# Fitting a minibinder to a winged helix-turn-helix regulator

How can one small protein satisfy a surface that is charged, polar and greasy by turns? Our target, a winged helix-turn-helix transcriptional regulator from Actinomycetes, mixes arginines and tyrosines with a loop rich in proline and valine. A partner must cover the nonpolar atoms while repaying the polar ones for the water they lose. All structures and binding effects here are inferred by computation rather than observed.

Target sequence: MASARQVSGPCQAWPEDSGFIREVLDRIGDKWTVLTISTLSGGSLRYSDLQASVAGISQRMLTQTLKHLERDGLLTRTAHAEVPPRVEYALTDLGRSLIDAVRGMVDWAVAHHGEVAGNRAVSAVNGVGRARAVAG

Starting binder, 93 residues: HFFSKEKKVLDRLEKALKRIKKELKEEGNDANEEIAQIIINKVDEVKEASEEEFRKLLKELIISVDYLRDELRNINPEFAKELEKFLEELRAL

Modelled complex:
């Protein structure tokens, strides 16, 4: 096989930025980040509403997710000096720029989860070698 | 002006809020830590209030404490229960 088939991925196309690209993808590929951004796409929310809206997230994980997103400039935390005091999280313009990408991932998961689960169930029942016993 | 029920309740509430704030800070819950601090400041305002302003500021404190109680309901139910007890005491003043 002598053909030089060059498959260019983002790390090969952008070699100087490959470490940063991986770091961003690690962040975006985190399910809690995806779900938090999706939830905030509808507007600002207080901490307790975020936790209630992101099913299954622990306080520890929500806190860590919010700190990472705030550090990266994807959301802000705003205190409103009124009665009662309110502190809310909202996406920045940079955070909102990720909404379409995040929505695409969620939409794919919703559309194809059944097929993925079905494939996983078949693999588990048959083991590696049994699924290929075809009558011939 | 003298040893009043109000001052005793406010002092106990302030101590509880400072403990709650410390726990929220240690857990990294910056939003609710900030709310707790704002409420601590409001407690100080009520303690220094004139007789004419006391009822207004006490009502504002009750509203703010109730907000934090609601915020903590699922985050730390024990803190929420503690604040509920203080709300009962504050409303009785």
């Amino acid at each position: 096989m002598a053909s030089a088939r060059q498959v260019s991925g983002p790390c090969q196309a952008w070699p100087e930025d490959s470490g940063f690209i991986r770091e961003v993808l690690d962040r975006i590929g985190d399910k809690w980040t995806v779900l938090t951004i999706s939830t905030l796409s509808g507007g600002s929310l207080r901490y307790s509403d975020l936790q209630a809206s992101v099913a299954g997230i622990s306080q520890r994980m929500l806190t860590q997710t919010l700190k990472h997103l705030e550090r990266d400039g994807l959301l802000t935390r705003t205190a409103h000096a009124e009665v009662p005091p309110r502190v809310e999280y909202a996406l920045t313009d940079l955070g909102r720029s990720l909404i379409d990408a995040v929505r695409g991932m969620v939409d794919w998961a919703v559309a194809h989860h059944g097929e993925v689960a079905g494939n996983r169930a078949v693999s588990a029942v048959n083991g590696v070698g049994r699924a290929r016993a075809v009558a011939g | 002006h003298f040893f009043s029920k109000e001052k005793k309740v406010l002092d106990r509430l302030e101590k509880a809020l400072k403990r709650i704030k410390k726990e929220l800070k240690e857990e990294g819950n910056d939003a609710n830590e900030e709310i707790a601090q704002i409420i601590i400041n409001k407690v100080d305002e009520v303690k220094e209030a004139s007789e004419e302003e006391f009822r207004k500021l006490l009502k504002e404190l009750i509203i703010s404490v109730d907000y934090l109680r609601d915020e903590l309901r699922n985050i730390n139910p024990e803190f929420a229960k503690e604040l509920e007890k203080f709300l009962e005491e504050l409303r009785a003043l």

Every substitution is made in the binder. Each mutant is compared with the parent sequence, meaning the best design up to that point.

## I38A and S64L

Tell me, does the I38A/S64L mutant gain or lose affinity?

Result: It loses a great deal of predicted affinity. Binder Ile38 in helix 2 and Ser64 in helix 3 both rest against target Pro85. Leu64 still does, but Ala38 loses touch, and binder Ala31 leaves target Val87 and Tyr89. New backbone hydrogen bonds to target Arg60 and Thr63 evidently cannot compensate. The parent sequence stays.

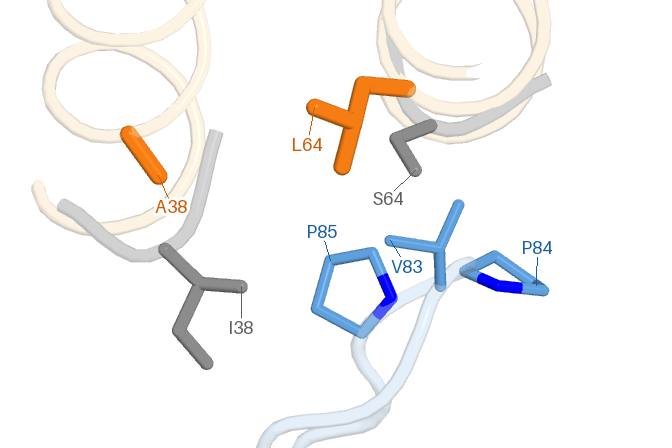
I38A and S64L beside target Val83, Pro84 and Pro85, with old side chains gray, new ones orange and target residues blue. Throughout, dashed lines are the polar contacts of just the one model drawn; a bond that most other predictions lack is treated as absent in the text.

## N29D and I63V

Does N29D with I63V improve recognition of the target?

Result: No, predicted recognition worsens. Binder loop residue Asn29 lies against target Tyr47, which Asp29 only grazes. Val63, in helix 3, keeps the isoleucine's contacts with target Val83 and Pro84. A charge beside the ring or a shorter hydrophobic side chain could each be costly. Neither is kept.

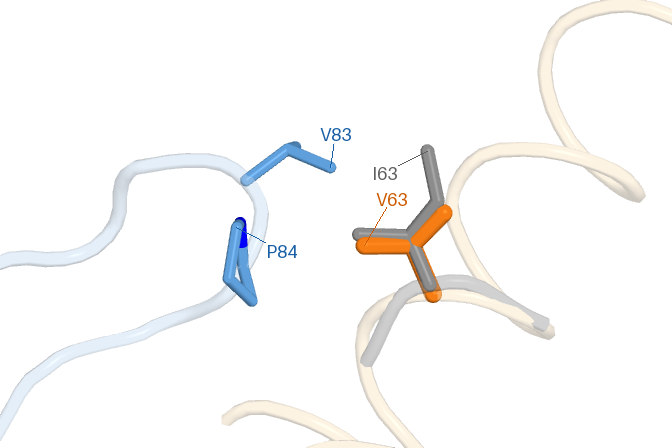
I63V with target Val83 and Pro84.

## N29T and N32Y

Would you expect N29T with N32Y to destabilise the complex?

Result: Yes, the complex is predicted to be less stable. Binder Thr29 touches target Tyr47 and Gln59. In helix 2, where Asn32 only brushed target Tyr47, Tyr32 leans on it and hydrogen-bonds to the target's Ser48 backbone. Binder Glu34 loses target Val87, but the contacts hardly explain the decline. Both substitutions are dropped.

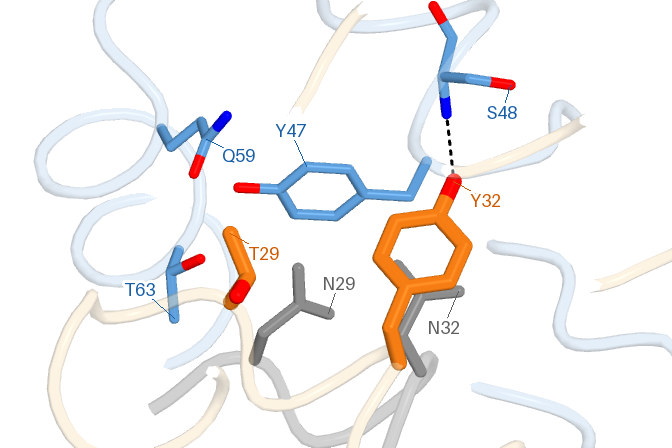
N29T and N32Y with target Tyr47, Ser48, Gln59 and Thr63.

## A31F and S64M

Which binds more tightly, the A31F/S64M mutant or the parent sequence?

Result: The parent sequence, by a wide predicted margin, and it stays. Binder Ala31, in helix 2, nestles against target Val87 and Tyr89, and Ser64 against target Pro85. With both enlarged, no reliable binding arrangement emerges. Crowding is plausible, though there are no new contacts to inspect.

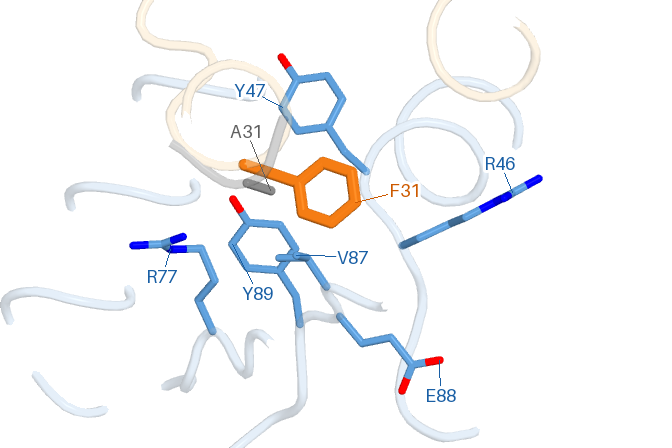
A31F with nearby target residues including Tyr47, Val87 and Tyr89.

## G28T and A31L

Does G28T with A31L undermine what the parent sequence does well?

Result: Yes, predicted binding suffers severely, and the mutant cannot be placed with confidence. Binder Gly28 skims target Thr63 and Lys67 from a loop that threonine may stiffen. Leucine may overfill the space Ala31 occupies beside target Val87 and Tyr89. Neither goes forward.

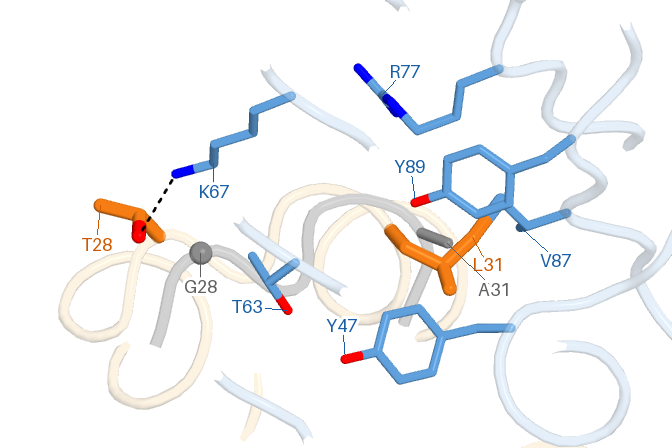
G28T and A31L amid target Tyr47, Thr63, Lys67, Val87 and Tyr89.

## K42R and E71L

Tell me, does affinity rise or fall with K42R and E71L?

Result: Predicted affinity falls, so both are discarded. In helix 2, binder Lys42 scarcely reaches target Val83, whereas Arg42 hydrogen-bonds to the backbone of target Ala81 and Glu82. In helix 3, Glu71 forms a salt bridge with target Arg46 and hydrogen bonds with target Ser48. Leucine can do neither, and binder Asp70 loses its Arg46 bridge too. These losses probably outweigh the gain.

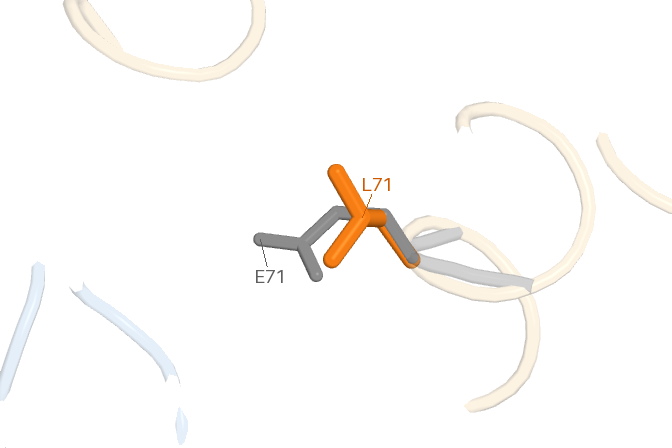
E71L, with the old binder overlaid on the new pose and no target residue near enough to draw.

## S64Y and I75V

Do S64Y and I75V give better recognition?

Result: No, predicted recognition is far worse, with no trustworthy pose. Tyrosine may be too bulky where binder Ser64 meets target Pro85. Valine also shortens binder Ile75, a loop residue touching target Tyr47, Ser48 and Gln59. We cannot separate the effects, and we keep the parent sequence.

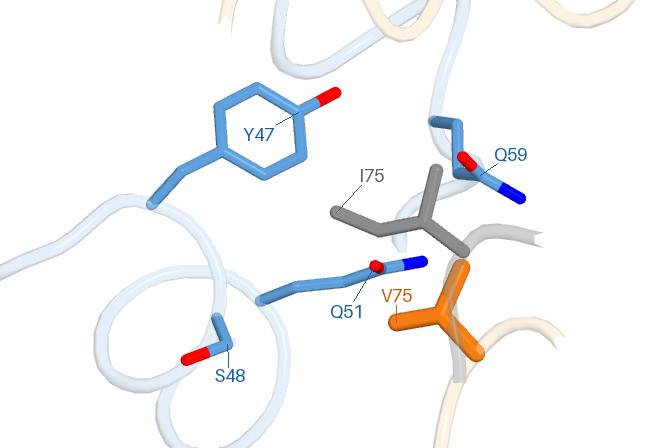
I75V with target Tyr47, Ser48, Gln51 and Gln59.

## N32W and E71I

Should we expect N32W with E71I to destabilise the complex?

Result: No, predicted stability stays about the same. Binder Ile71 gives up the glutamate's bonds to target Arg46 and Ser48, and binder Asp30 loses its salt bridge to target Lys67. But Trp32 settles against target Tyr47, which Asn32 only brushed, while binder Ile35 and Ile38 touch more of the target's wing, the hairpin around Pro85. Added burial may offset the lost polar bonds. The parent sequence remains.

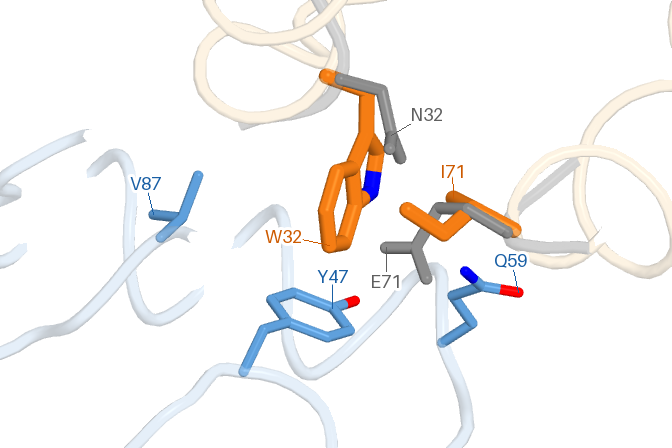
N32W and E71I with target Tyr47, Gln59 and Val87, the old binder overlaid on the new pose.

## E27V and A31M

Compare the E27V/A31M mutant with the parent sequence: which holds on more tightly?

Result: The parent sequence is predicted to bind far more tightly, and is retained. The mutant finds no convincing pose. Valine cannot make the side-chain hydrogen bond that binder Glu27, in helix 1, offers target Gln59. Methionine, like phenylalanine and leucine, enlarges Ala31. The shared outcome suggests little room there, although each came with another substitution.

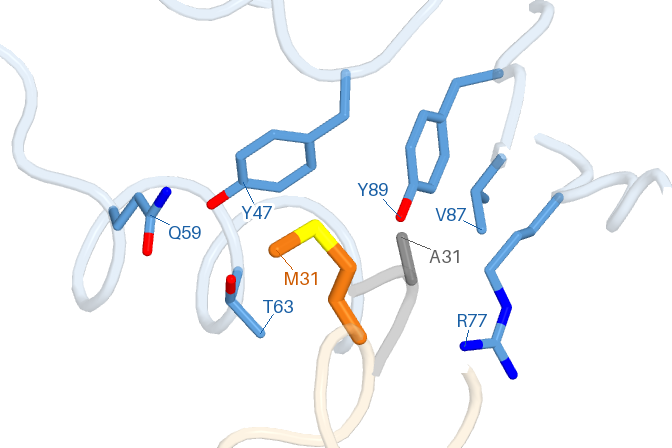
E27V and A31M among target Tyr47, Gln59, Thr63, Val87 and Tyr89.

## N29D and E71Q

Does N29D with E71Q undercut the parent sequence's strengths?

Result: Yes, predicted binding weakens, and neither is kept. Binder position 29 trades target Tyr47 for Thr63. Gln71 has glutamate's shape without its charge, and it leaves target Arg46 and Ser48, bonding instead to target Gln59 through its own backbone. The Asp30 bridge to target Lys67 also breaks. Polarity alone may not replace the acid.

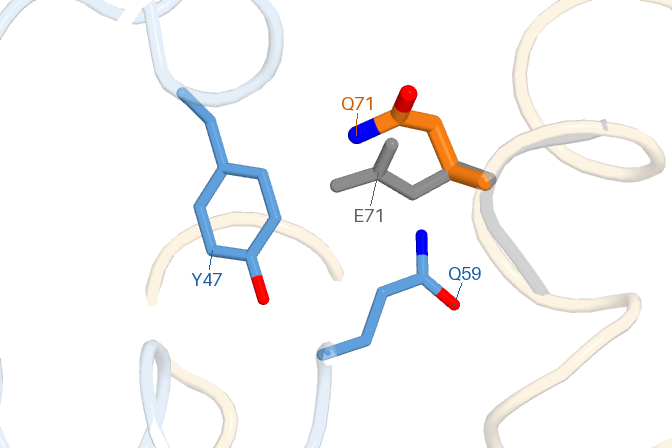
E71Q with target Tyr47 and Gln59, the old binder overlaid on the new pose.

## E27L and E71H

Tell me, is affinity gained or lost with E27L and E71H?

Result: The prediction is a loss, so the parent sequence stands. Binder Leu27 forfeits the hydrogen bond to target Gln59 and just grazes target Thr63. His71 abandons target Arg46 and Ser48, and binder Asp70 again loses Arg46. Unlike the mutant with Trp32, this one adds no ring against target Tyr47 that might compensate.

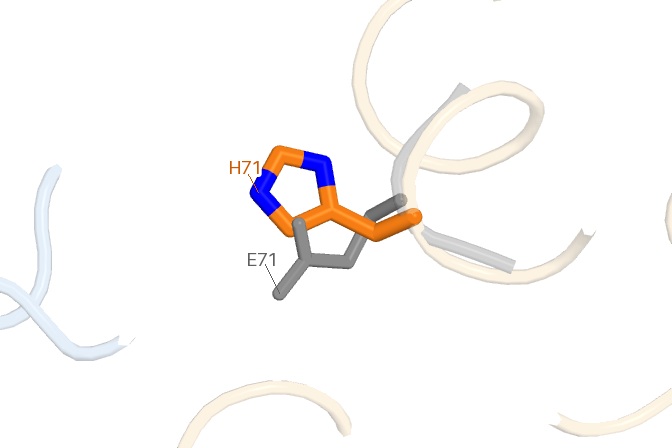
E71H, with the old binder overlaid on the new pose and no target residue within drawing range.

## E27K and N29E

Does E27K with N29E sharpen recognition of the target?

Result: No, modelled recognition declines, and the pair is rejected. Binder Lys27 loses the bond to target Gln59, Glu29 leaves target Tyr47, and both merely brush target Thr63. Every mutant replacing Asn29 has fared worse, which hints that its small, neutral amide suits this spot.

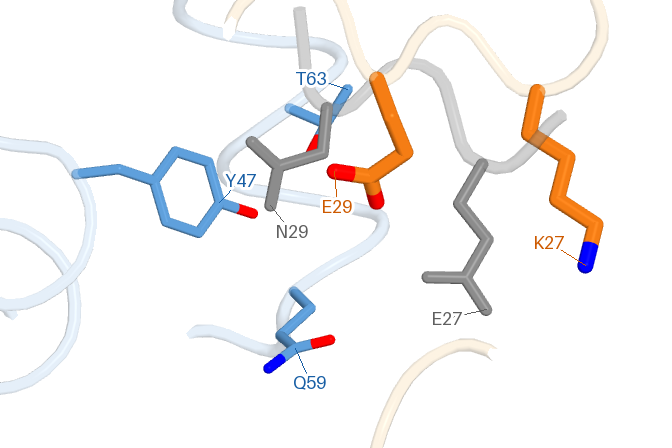
E27K and N29E with target Tyr47, Gln59 and Thr63.

## E27K and E60N

Would you expect E27K with E60N to destabilise the complex?

Result: No, the complex is predicted to be more stable. Binder Lys27 now lies along target Gln59, and binder Asn29 hydrogen-bonds to that glutamine. The backbones of binder Glu26 and Lys27 bond to target Arg60, and that of Gly28 to target Thr63. In helix 3, Asn60 touches target Val83 as Glu60 did, without bringing a charge to a nonpolar group. Lys27 also appeared in the preceding, weaker mutant, so context matters and neither substitution earns sole credit. This becomes the parent sequence.

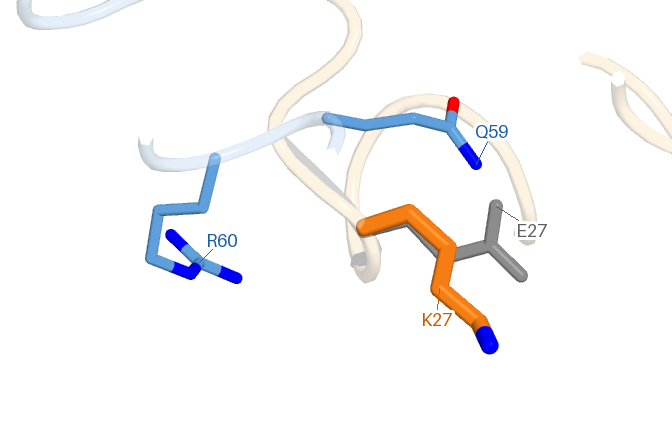
E27K with target Gln59 and Arg60, the old binder overlaid on the new pose.

## I35T and I63L

Which binds more tightly, the I35T/I63L mutant or its parent sequence?

Result: The parent sequence, by a large predicted margin, so it stays. Binder Ile35, in helix 2, spans target Pro85, Arg86 and Val87, while the smaller, polar Thr35 makes only glancing contact. Leu63 keeps target Val83 but loses Pro84. Both changes thin the hydrophobic cover on the wing, a likely cause.

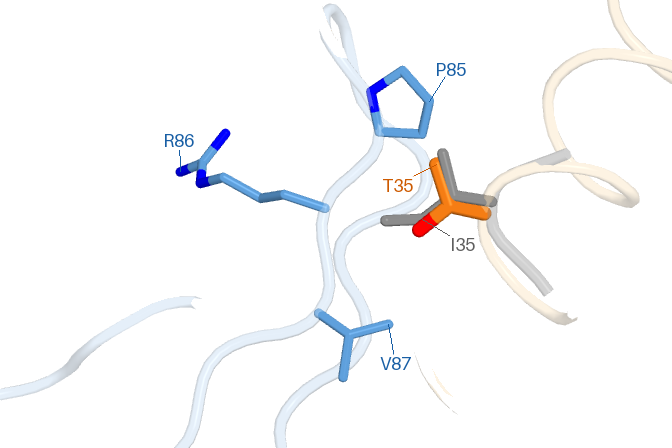
I35T with target Pro85, Arg86 and Val87.

## N32Q and D70S

Does N32Q with D70S undermine the parent sequence's hold?

Result: Yes, the predicted hold weakens. Binder Gln32 reaches target Tyr47 better than Asn32 does, but Ser70, in helix 3, cannot maintain the aspartate's salt bridge with target Arg46. The backbone bonds from binder residues 26 to 28 also vanish. Those losses probably dominate, and neither substitution is kept.

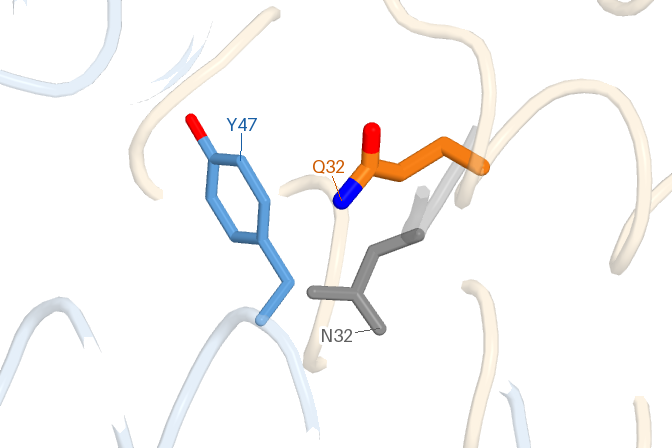
N32Q beside target Tyr47.

## N32D and N60Y

Tell me, does the N32D/N60Y mutant gain or lose affinity?

Result: It gains predicted affinity. Binder Asp32, like the asparagine, only skims target Tyr47. Tyr60 keeps the contact with target Val83, and its ring may cover that valine better. Binder Glu71 also nestles against target Ser48, and Ile75 reaches target Gln51. The contacts do not reveal which substitution matters more. Both enter the parent sequence.

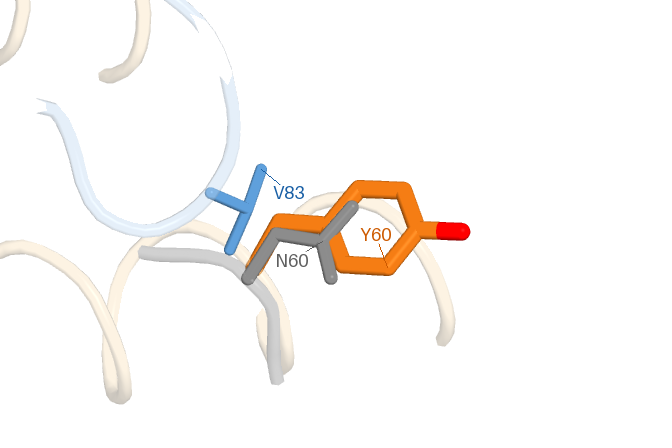
N60Y beside target Val83.

## I38F and F79A

Do I38F and F79A improve recognition?

Result: No, predicted recognition worsens. Binder Phe38 touches target Ala81 and Pro85, as Ile38 does. Position 79, in helix 4, has no lasting target contact either way, so losing its ring may loosen the binder's own fold. Binder Lys27 also loses its backbone bond to target Arg60. Neither substitution is adopted.

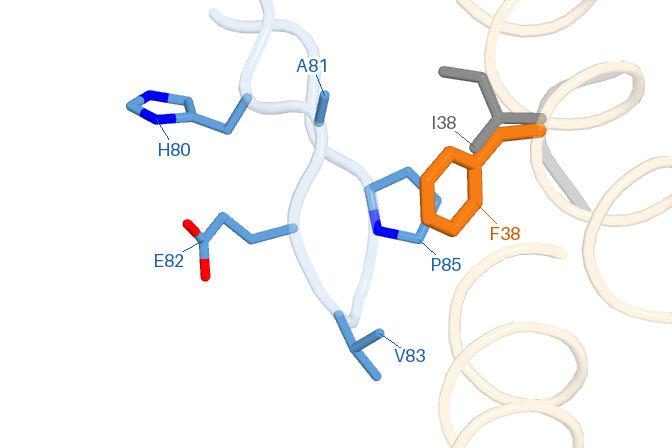
I38F beside target residues His80 to Val83 and Pro85.

## What this target wants

The best design carries E27K, N32D and, by way of asparagine, E60Y. It is predicted to bind far better than the starting binder, with a confidently modelled interface.

Final sequence: HFFSKEKKVLDRLEKALKRIKKELKEKGNDADEEIAQIIINKVDEVKEASEEEFRKLLKYLIISVDYLRDELRNINPEFAKELEKFLEELRAL

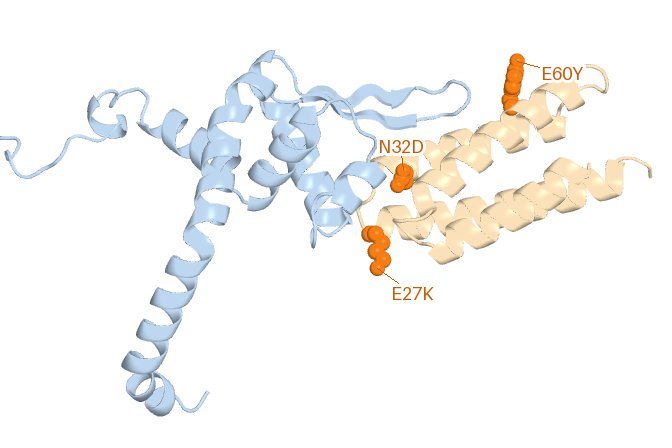
The final complex, with the target pale blue, the binder pale orange and side chains that differ from the start as orange spheres.

Because substitutions came in pairs, single-position preferences remain inferences. The predictions favor hydrophobic cover for the target's wing, from binder Ile35, Ile38, Ile63, Tyr60 and Tyr67, with Ile75 against target Tyr47. They favor small residues at binder positions 31 and 64, since every enlargement there accompanied a large predicted loss.

Around that core, the modelled interface pairs acids with bases: binder Asp30 with target Lys67, Glu34 with Arg77, and Asp70 and Glu71 with Arg46. Binder residues 26 to 28 supply backbone hydrogen bonds, beside the neutral amide of Asn29.

The predictions argue against crowding positions 31 and 64, trimming the isoleucines, making position 29 acidic, or removing the acids facing target Arg46 without compensating contact elsewhere.